# Edits to a nanobody against an ACB domain-containing protein

The target is a eukaryotic ACB domain-containing protein.

Target sequence: MVSQTEFEQAAATIKTITSGPTNEELLLLYSLYKQATVGDVNTDQPSIFNMKERAKWDAWKEKEGMSKEDAMEQYVALVNELVQKYKK

Starting nanobody, numbered sequentially: EVQLVESGGGLVQPGGSLTLSCAASGFTVSGNYMAWYRQAPGKKRELVAGITIRGRTDYMDSVKGRFTISRDNAKNSVYLQMNSLRAEDTAVYYCATVILRLEGGGINDFLLWGQGTLVTVSS

All structures and binding outcomes described here are computed rather than measured.

## Design 1: G104D

The predictions suggest that G104D leaves affinity for the target about where it was. Neither glycine nor aspartate makes a steady contact from this CDR3 position, so the new charge probably has little to act on. The starting sequence remains the working design.

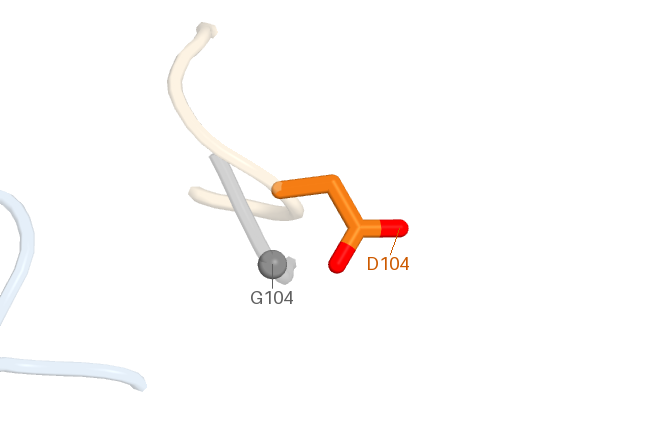
G104D, with the old residue gray and the new one orange; target residues, blue in close-ups, are too distant to appear here. In every panel, a dashed line is a polar contact in that particular model; the description keeps to bonds found in a majority of the models.

## Design 2: R54L, D58N and F110M

The predicted affinity conferred by R54L, D58N and F110M trails that of the working design. Beforehand, CDR2 Arg54 forms a salt bridge with target Glu62, CDR2 Asp58 rests against target Ile48, and CDR3 Phe110 grazes target Lys52. Leucine cannot keep the salt bridge, a plausible cost, but the variant has no reliable modelled placement to confirm this. The edits are dropped.

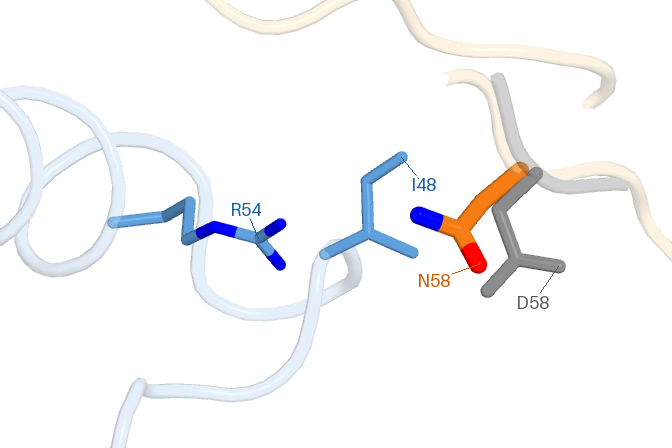
D58N beside target Ile48 and Arg54.

## Design 3: T28N, R54Y and D58R

In the modelled complex, T28N, R54Y and D58R together are an affinity-reducing change. They replace CDR1 Thr28, which hydrogen-bonds to target Glu24, remove the charge paired with target Glu62, and put a long cation near target Arg54. Poorer charge matching may contribute, although the new contacts cannot be assigned with confidence. The working design stands.

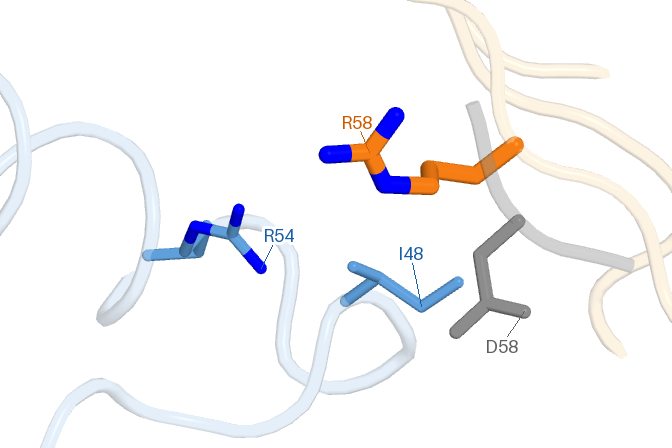
D58R beside target Ile48 and Arg54.

## Design 4: Y33D and D58G

It would seem that Y33D and D58G leave predicted affinity far higher. CDR1 Tyr33 lies against target Met51, Arg54 and Ala55, whereas aspartate only brushes them. Binder Gly58 likewise only skims target Ile48 and Phe49. Elsewhere, binder Leu100 gains packing against target Asn23, while binder Thr28 loses its hydrogen bond.

Smaller residues may let the nanobody settle more comfortably, and an acid may suit the vicinity of target Arg54, but neither edit can be credited separately. Both enter the working design.

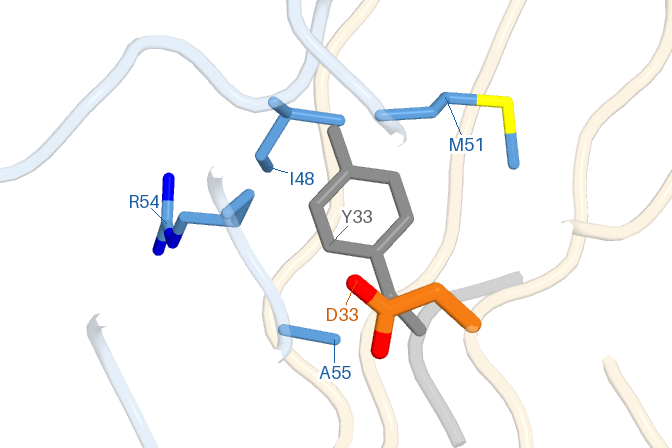
Y33D among target Ile48, Met51, Arg54 and Ala55.

## Design 5: I53V, A96K and G105A

The computed affinity with I53V, A96K and G105A falls far below that of the working design. CDR2 Ile53 and CDR3 Ala96 and Gly105 lightly touch target Leu27, Met51 and Lys15, respectively. A long, charged lysine may fit badly near the hydrophobic methionine, but the variant's placement is too uncertain to show the cause. None is kept.

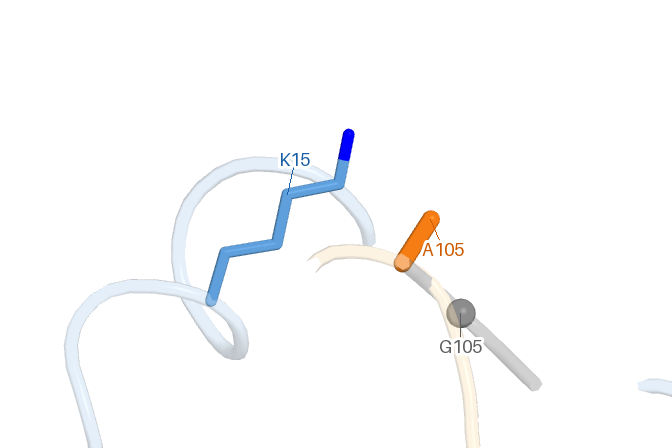
G105A near target Lys15, with the variant overlaid on the earlier design's pose.

## Design 6: G50N, G105H and I107G

The combination of G50N, G105H and I107G is predicted to reduce affinity. CDR2 Asn50 packs against target Ile48, and CDR3 His105 meets target Tyr33 and Tyr75, hydrogen-bonding to the latter. However, binder Ile107 no longer covers target Leu26 and Tyr30, and framework Met60 loses its contact with target Phe49. These hydrophobic losses may outweigh the gains. The edits are discarded.

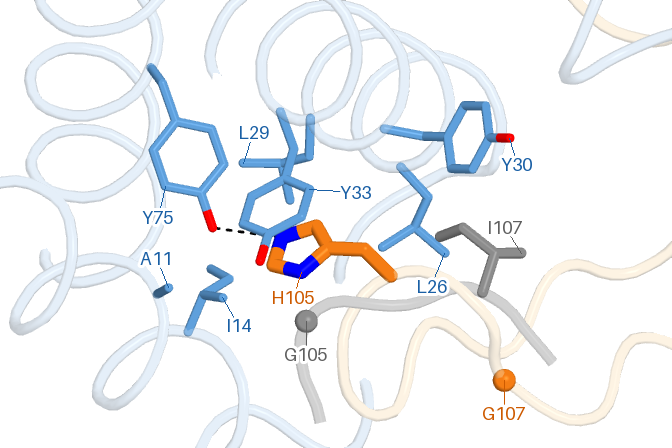
G105H and I107G, with target residues including Leu26, Tyr30, Tyr33 and Tyr75.

## Design 7: G31T

G31T appears to leave modelled affinity higher. In CDR1, glycine only skirts target Asn23 and Glu24, while threonine supplies a side chain that packs against Glu24 on its helix. This added contact apparently outweighs the loss of a hydrogen bond from binder Asn32 to target Asn23. The edit is carried forward.

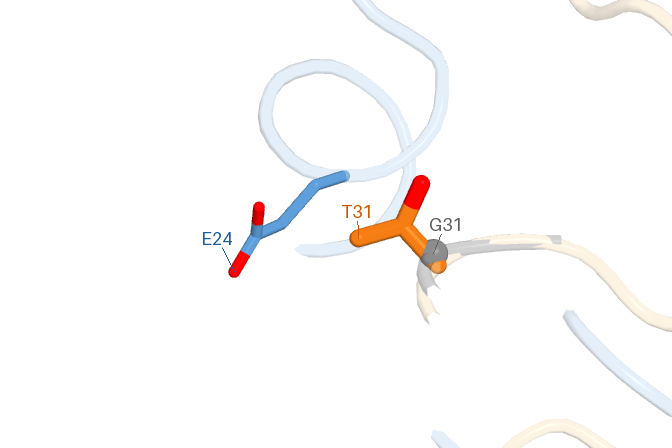
G31T beside target Glu24.

## Design 8: V98E

The affinity expected from V98E trails that of the working design by a wide margin. CDR3 Val98 sits against target Met51 and Lys52 and makes a backbone hydrogen bond to target Asn23. No dependable pose emerges with glutamate. Burying a carboxylate here probably costs more than the nearby lysine can repay, and valine stays.

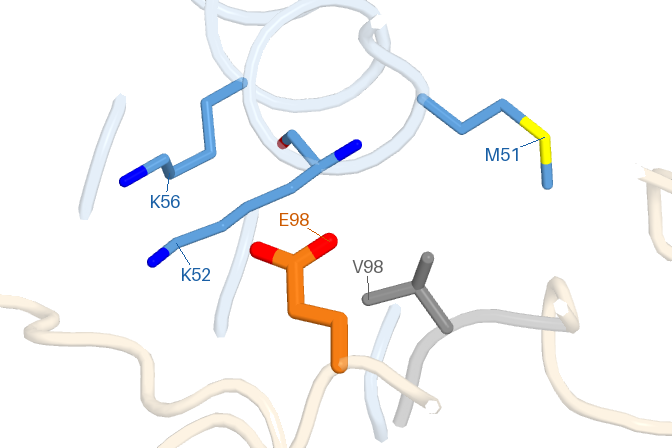
V98E with target Met51, Lys52 and Lys56.

## Design 9: Y59R

For the modelled complex, Y59R is essentially an affinity-neutral change. Tyrosine and arginine both make only glancing contact with target Phe49, suggesting that this CDR2 side chain contributes little. The edit is not adopted.

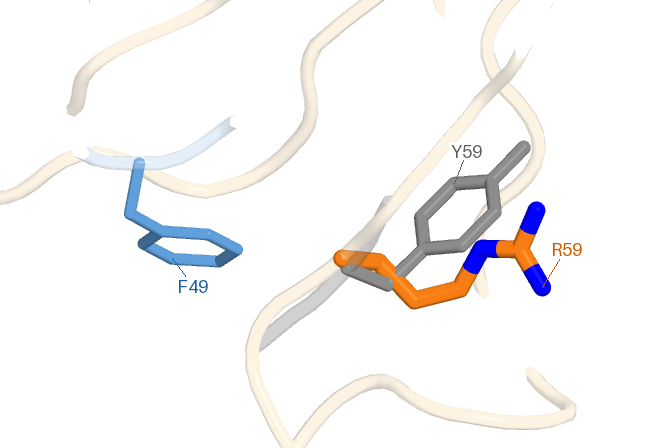
Y59R near target Phe49.

## Design 10: R101E, G106K and N108I

It would seem that R101E, G106K and N108I leave predicted affinity higher. All lie in CDR3. Residue 101 grazes target Leu26 before and after, and residues 106 and 108 have no steady target contact in either form. The contacts do not explain the gain. All three edits join the working design.

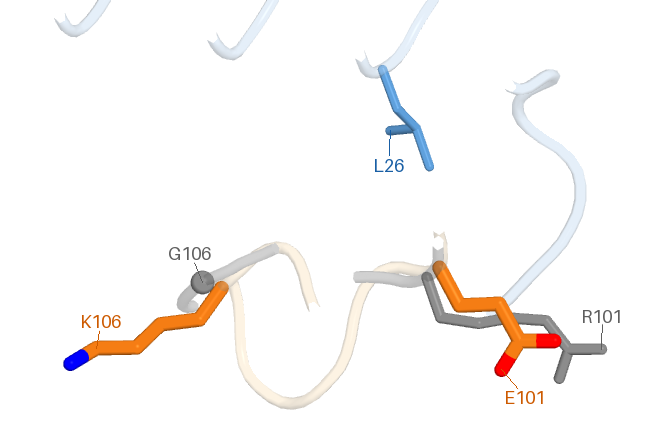
R101E and G106K, shown with target Leu26.

## Design 11: G104K

The computed affinity conferred by G104K roughly equals that of the working design. Lysine, like glycine, scarcely reaches target Lys15, so the two positive charges can presumably avoid each other. Glycine is retained.

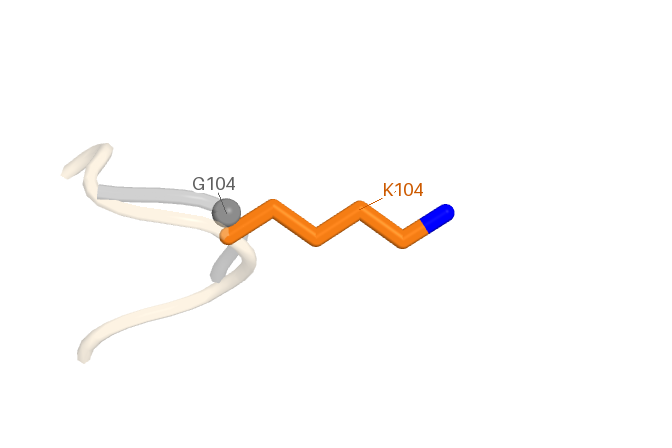
G104K, with no target residue near enough to be drawn.

## Design 12: G58N and I99T

G58N with I99T is predicted to be a strongly affinity-reducing change. Binder Asn58 presses on target Ile48, which glycine only skims, while CDR3 residue 99 stays at the margin of target Asn23. Binder Asn32, Asp33 and Met60 lose their packing against target Asn23, Ala55 and Phe49, respectively. A side chain at binder position 58 may prop the surfaces apart, though I99T could also disturb CDR3. Neither is kept.

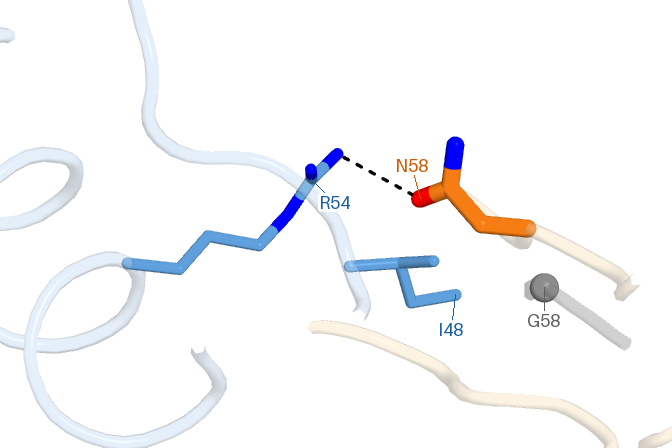
G58N beside target Ile48 and Arg54.

## Design 13: F110W

F110W seems to leave computed affinity about where it was. The larger ring in CDR3 still only brushes target Lys52 and adds no packing. The working design is unchanged.

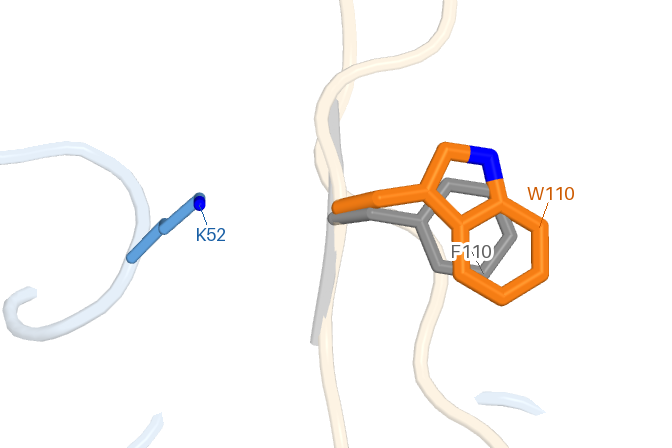
F110W near target Lys52.

## Design 14: G104F

The predicted affinity with G104F is about level with that of the working design. Contact with target Lys15 remains marginal, and the edit is set aside. Acidic, basic and aromatic replacements all make little difference here, as would be expected of an exposed loop position.

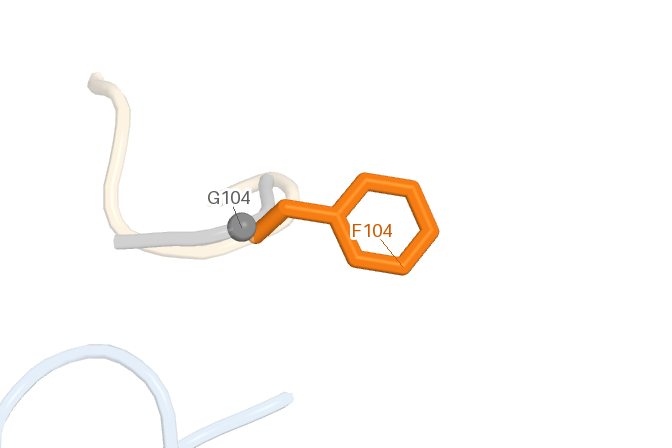
G104F, with no target residue within drawing range.

## Design 15: R56E, V98F and E101R

In the modelled complex, R56E, V98F and E101R sharply reduce affinity. CDR2 Glu56 turns a faint contact with target Arg54 into a salt bridge, but approaches the like-charged target Asp58. Binder Phe98 keeps valine's contacts and adds target Ala55, while binder residue 101 still grazes target Leu26.

Meanwhile, framework Tyr37 and Leu47 lose their packing against target Met51, as does binder Asp33 against target Ala55. The bulky ring may displace these neighbours, although its effect is not isolated. The edits are dropped.

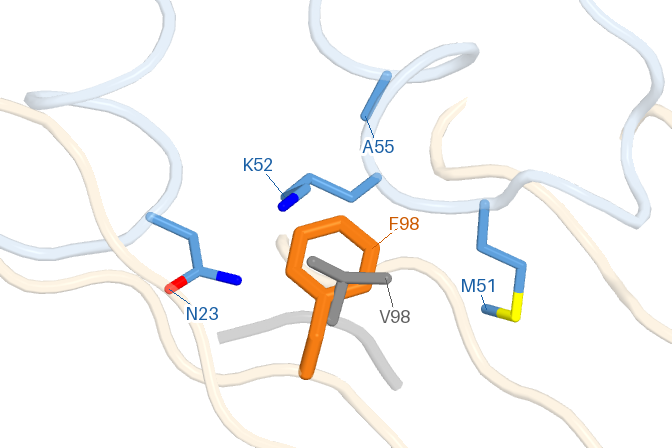
V98F among target Asn23, Met51, Lys52 and Ala55.

## Design 16: R56E, L102S and G105F

It would seem that R56E, L102S and G105F leave predicted affinity far lower. Binder Glu56 again pairs with target Arg54, and binder Phe105 leans on target Lys15. However, CDR3 Leu102 fills a hydrophobic patch of target Ile14, Ile17 and Leu26 that the small, polar serine hardly reaches. That loss is a likely cause, but R56E, shared with design 15, may also contribute. None is carried forward.

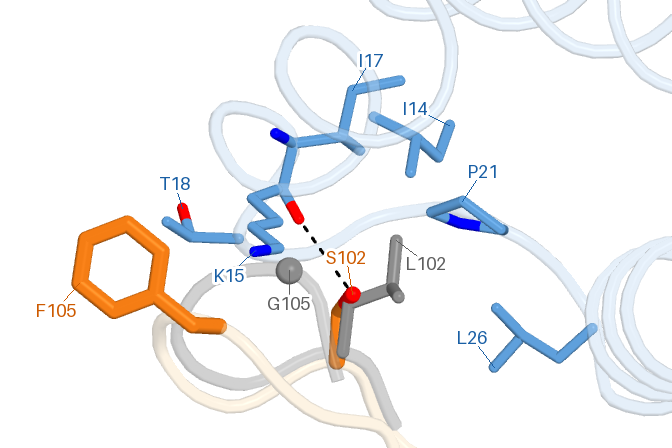
L102S and G105F, with target residues including Ile14, Lys15, Ile17 and Leu26.

## Design 17: G105S

The modelled affinity conferred by G105S approximately matches that of the working design. Serine, like glycine, sits at the edge of target Ile14 and Lys15, where a small side chain seems tolerated. Binder Leu111 gains contact with target Met51 without evident benefit, and glycine stays.

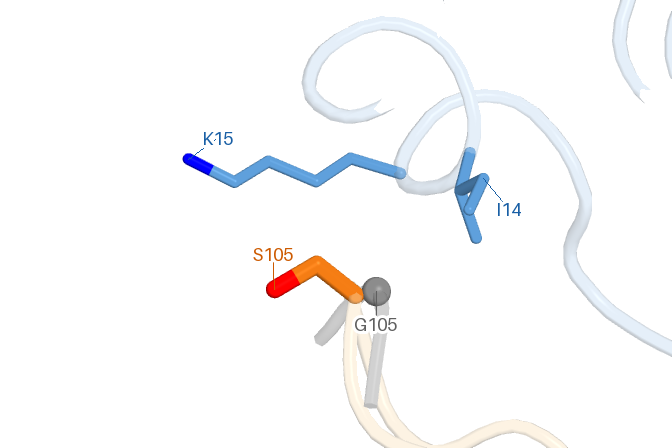
G105S near target Ile14 and Lys15.

## Design 18: D33N and L100Y

D33N with L100Y is predicted to be roughly affinity-neutral. Binder Asn33 keeps aspartate's contact with target Ala55, suggesting that the charge is dispensable. CDR3 Tyr100 preserves leucine's backbone hydrogen bond to target Asn23 and its packing against Asn23, Leu26 and Leu27. It also reaches target Ala55 and Lys56 and hydrogen-bonds to the backbone of target Lys52. The extra contacts bring no net gain, though the two edits could offset each other. Neither is adopted.

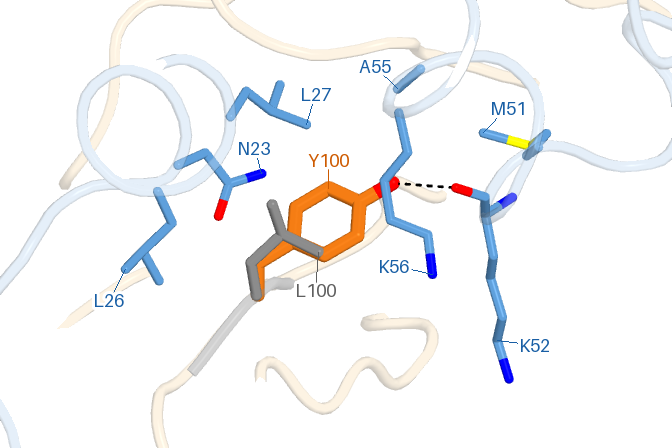
L100Y, with target residues including Asn23, Leu26, Leu27, Lys52 and Lys56.

## The final design and what the target wants

The best design is design 10, which carries G31T, Y33D, D58G, R101E, G106K and N108I. Its interface is modelled with confidence, and its predicted affinity far exceeds that of the starting nanobody.

Final sequence: EVQLVESGGGLVQPGGSLTLSCAASGFTVSTNDMAWYRQAPGKKRELVAGITIRGRTGYMDSVKGRFTISRDNAKNSVYLQMNSLRAEDTAVYYCATVILELEGGKIIDFLLWGQGTLVTVSS

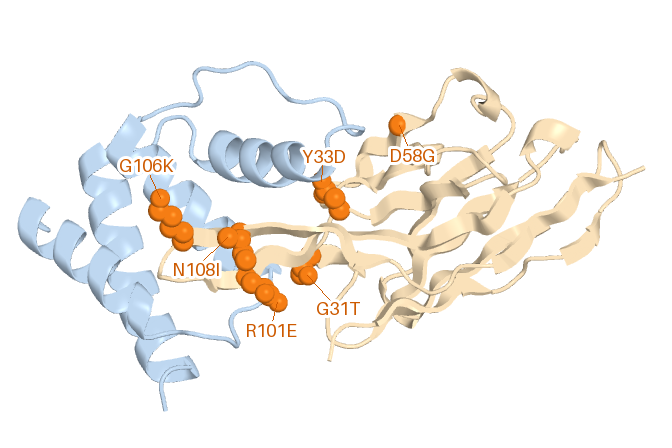
The final complex, with the target pale blue, the binder pale orange and side chains that differ from the start as orange spheres.

The predictions favor hydrophobic cover over two target regions. Binder Leu100, Leu102 and Ile107 span the surface formed by target Ile14, Ile17, Leu26, Leu27 and Tyr30, with tyrosine apparently tolerated at binder position 100. Binder Ala35, Tyr37, Leu47, Thr52, Met60 and a compact Val98 gather around target Ile48, Phe49 and Met51.

Polar residues and bonds complete the fit. Binder residues 98 and 100 make backbone hydrogen bonds to target Asn23, binder Thr31 rests on target Glu24, and binder Arg54 and Asp109 form salt bridges with target Glu62 and Lys56, respectively. The predictions also favor a small polar residue at binder position 33 together with glycine at 58, while positions 59, 104 and 110 are indifferent to the single edits tried.

The clearest thing to avoid in the binder is an acidic side chain at position 98. Combined edits also argue, less directly, against bulk at 96 or 98, a side chain at 58, removal of Arg54, and trimming of Leu102 or Ile107. In these models, new contacts do not make up for lost hydrophobic packing.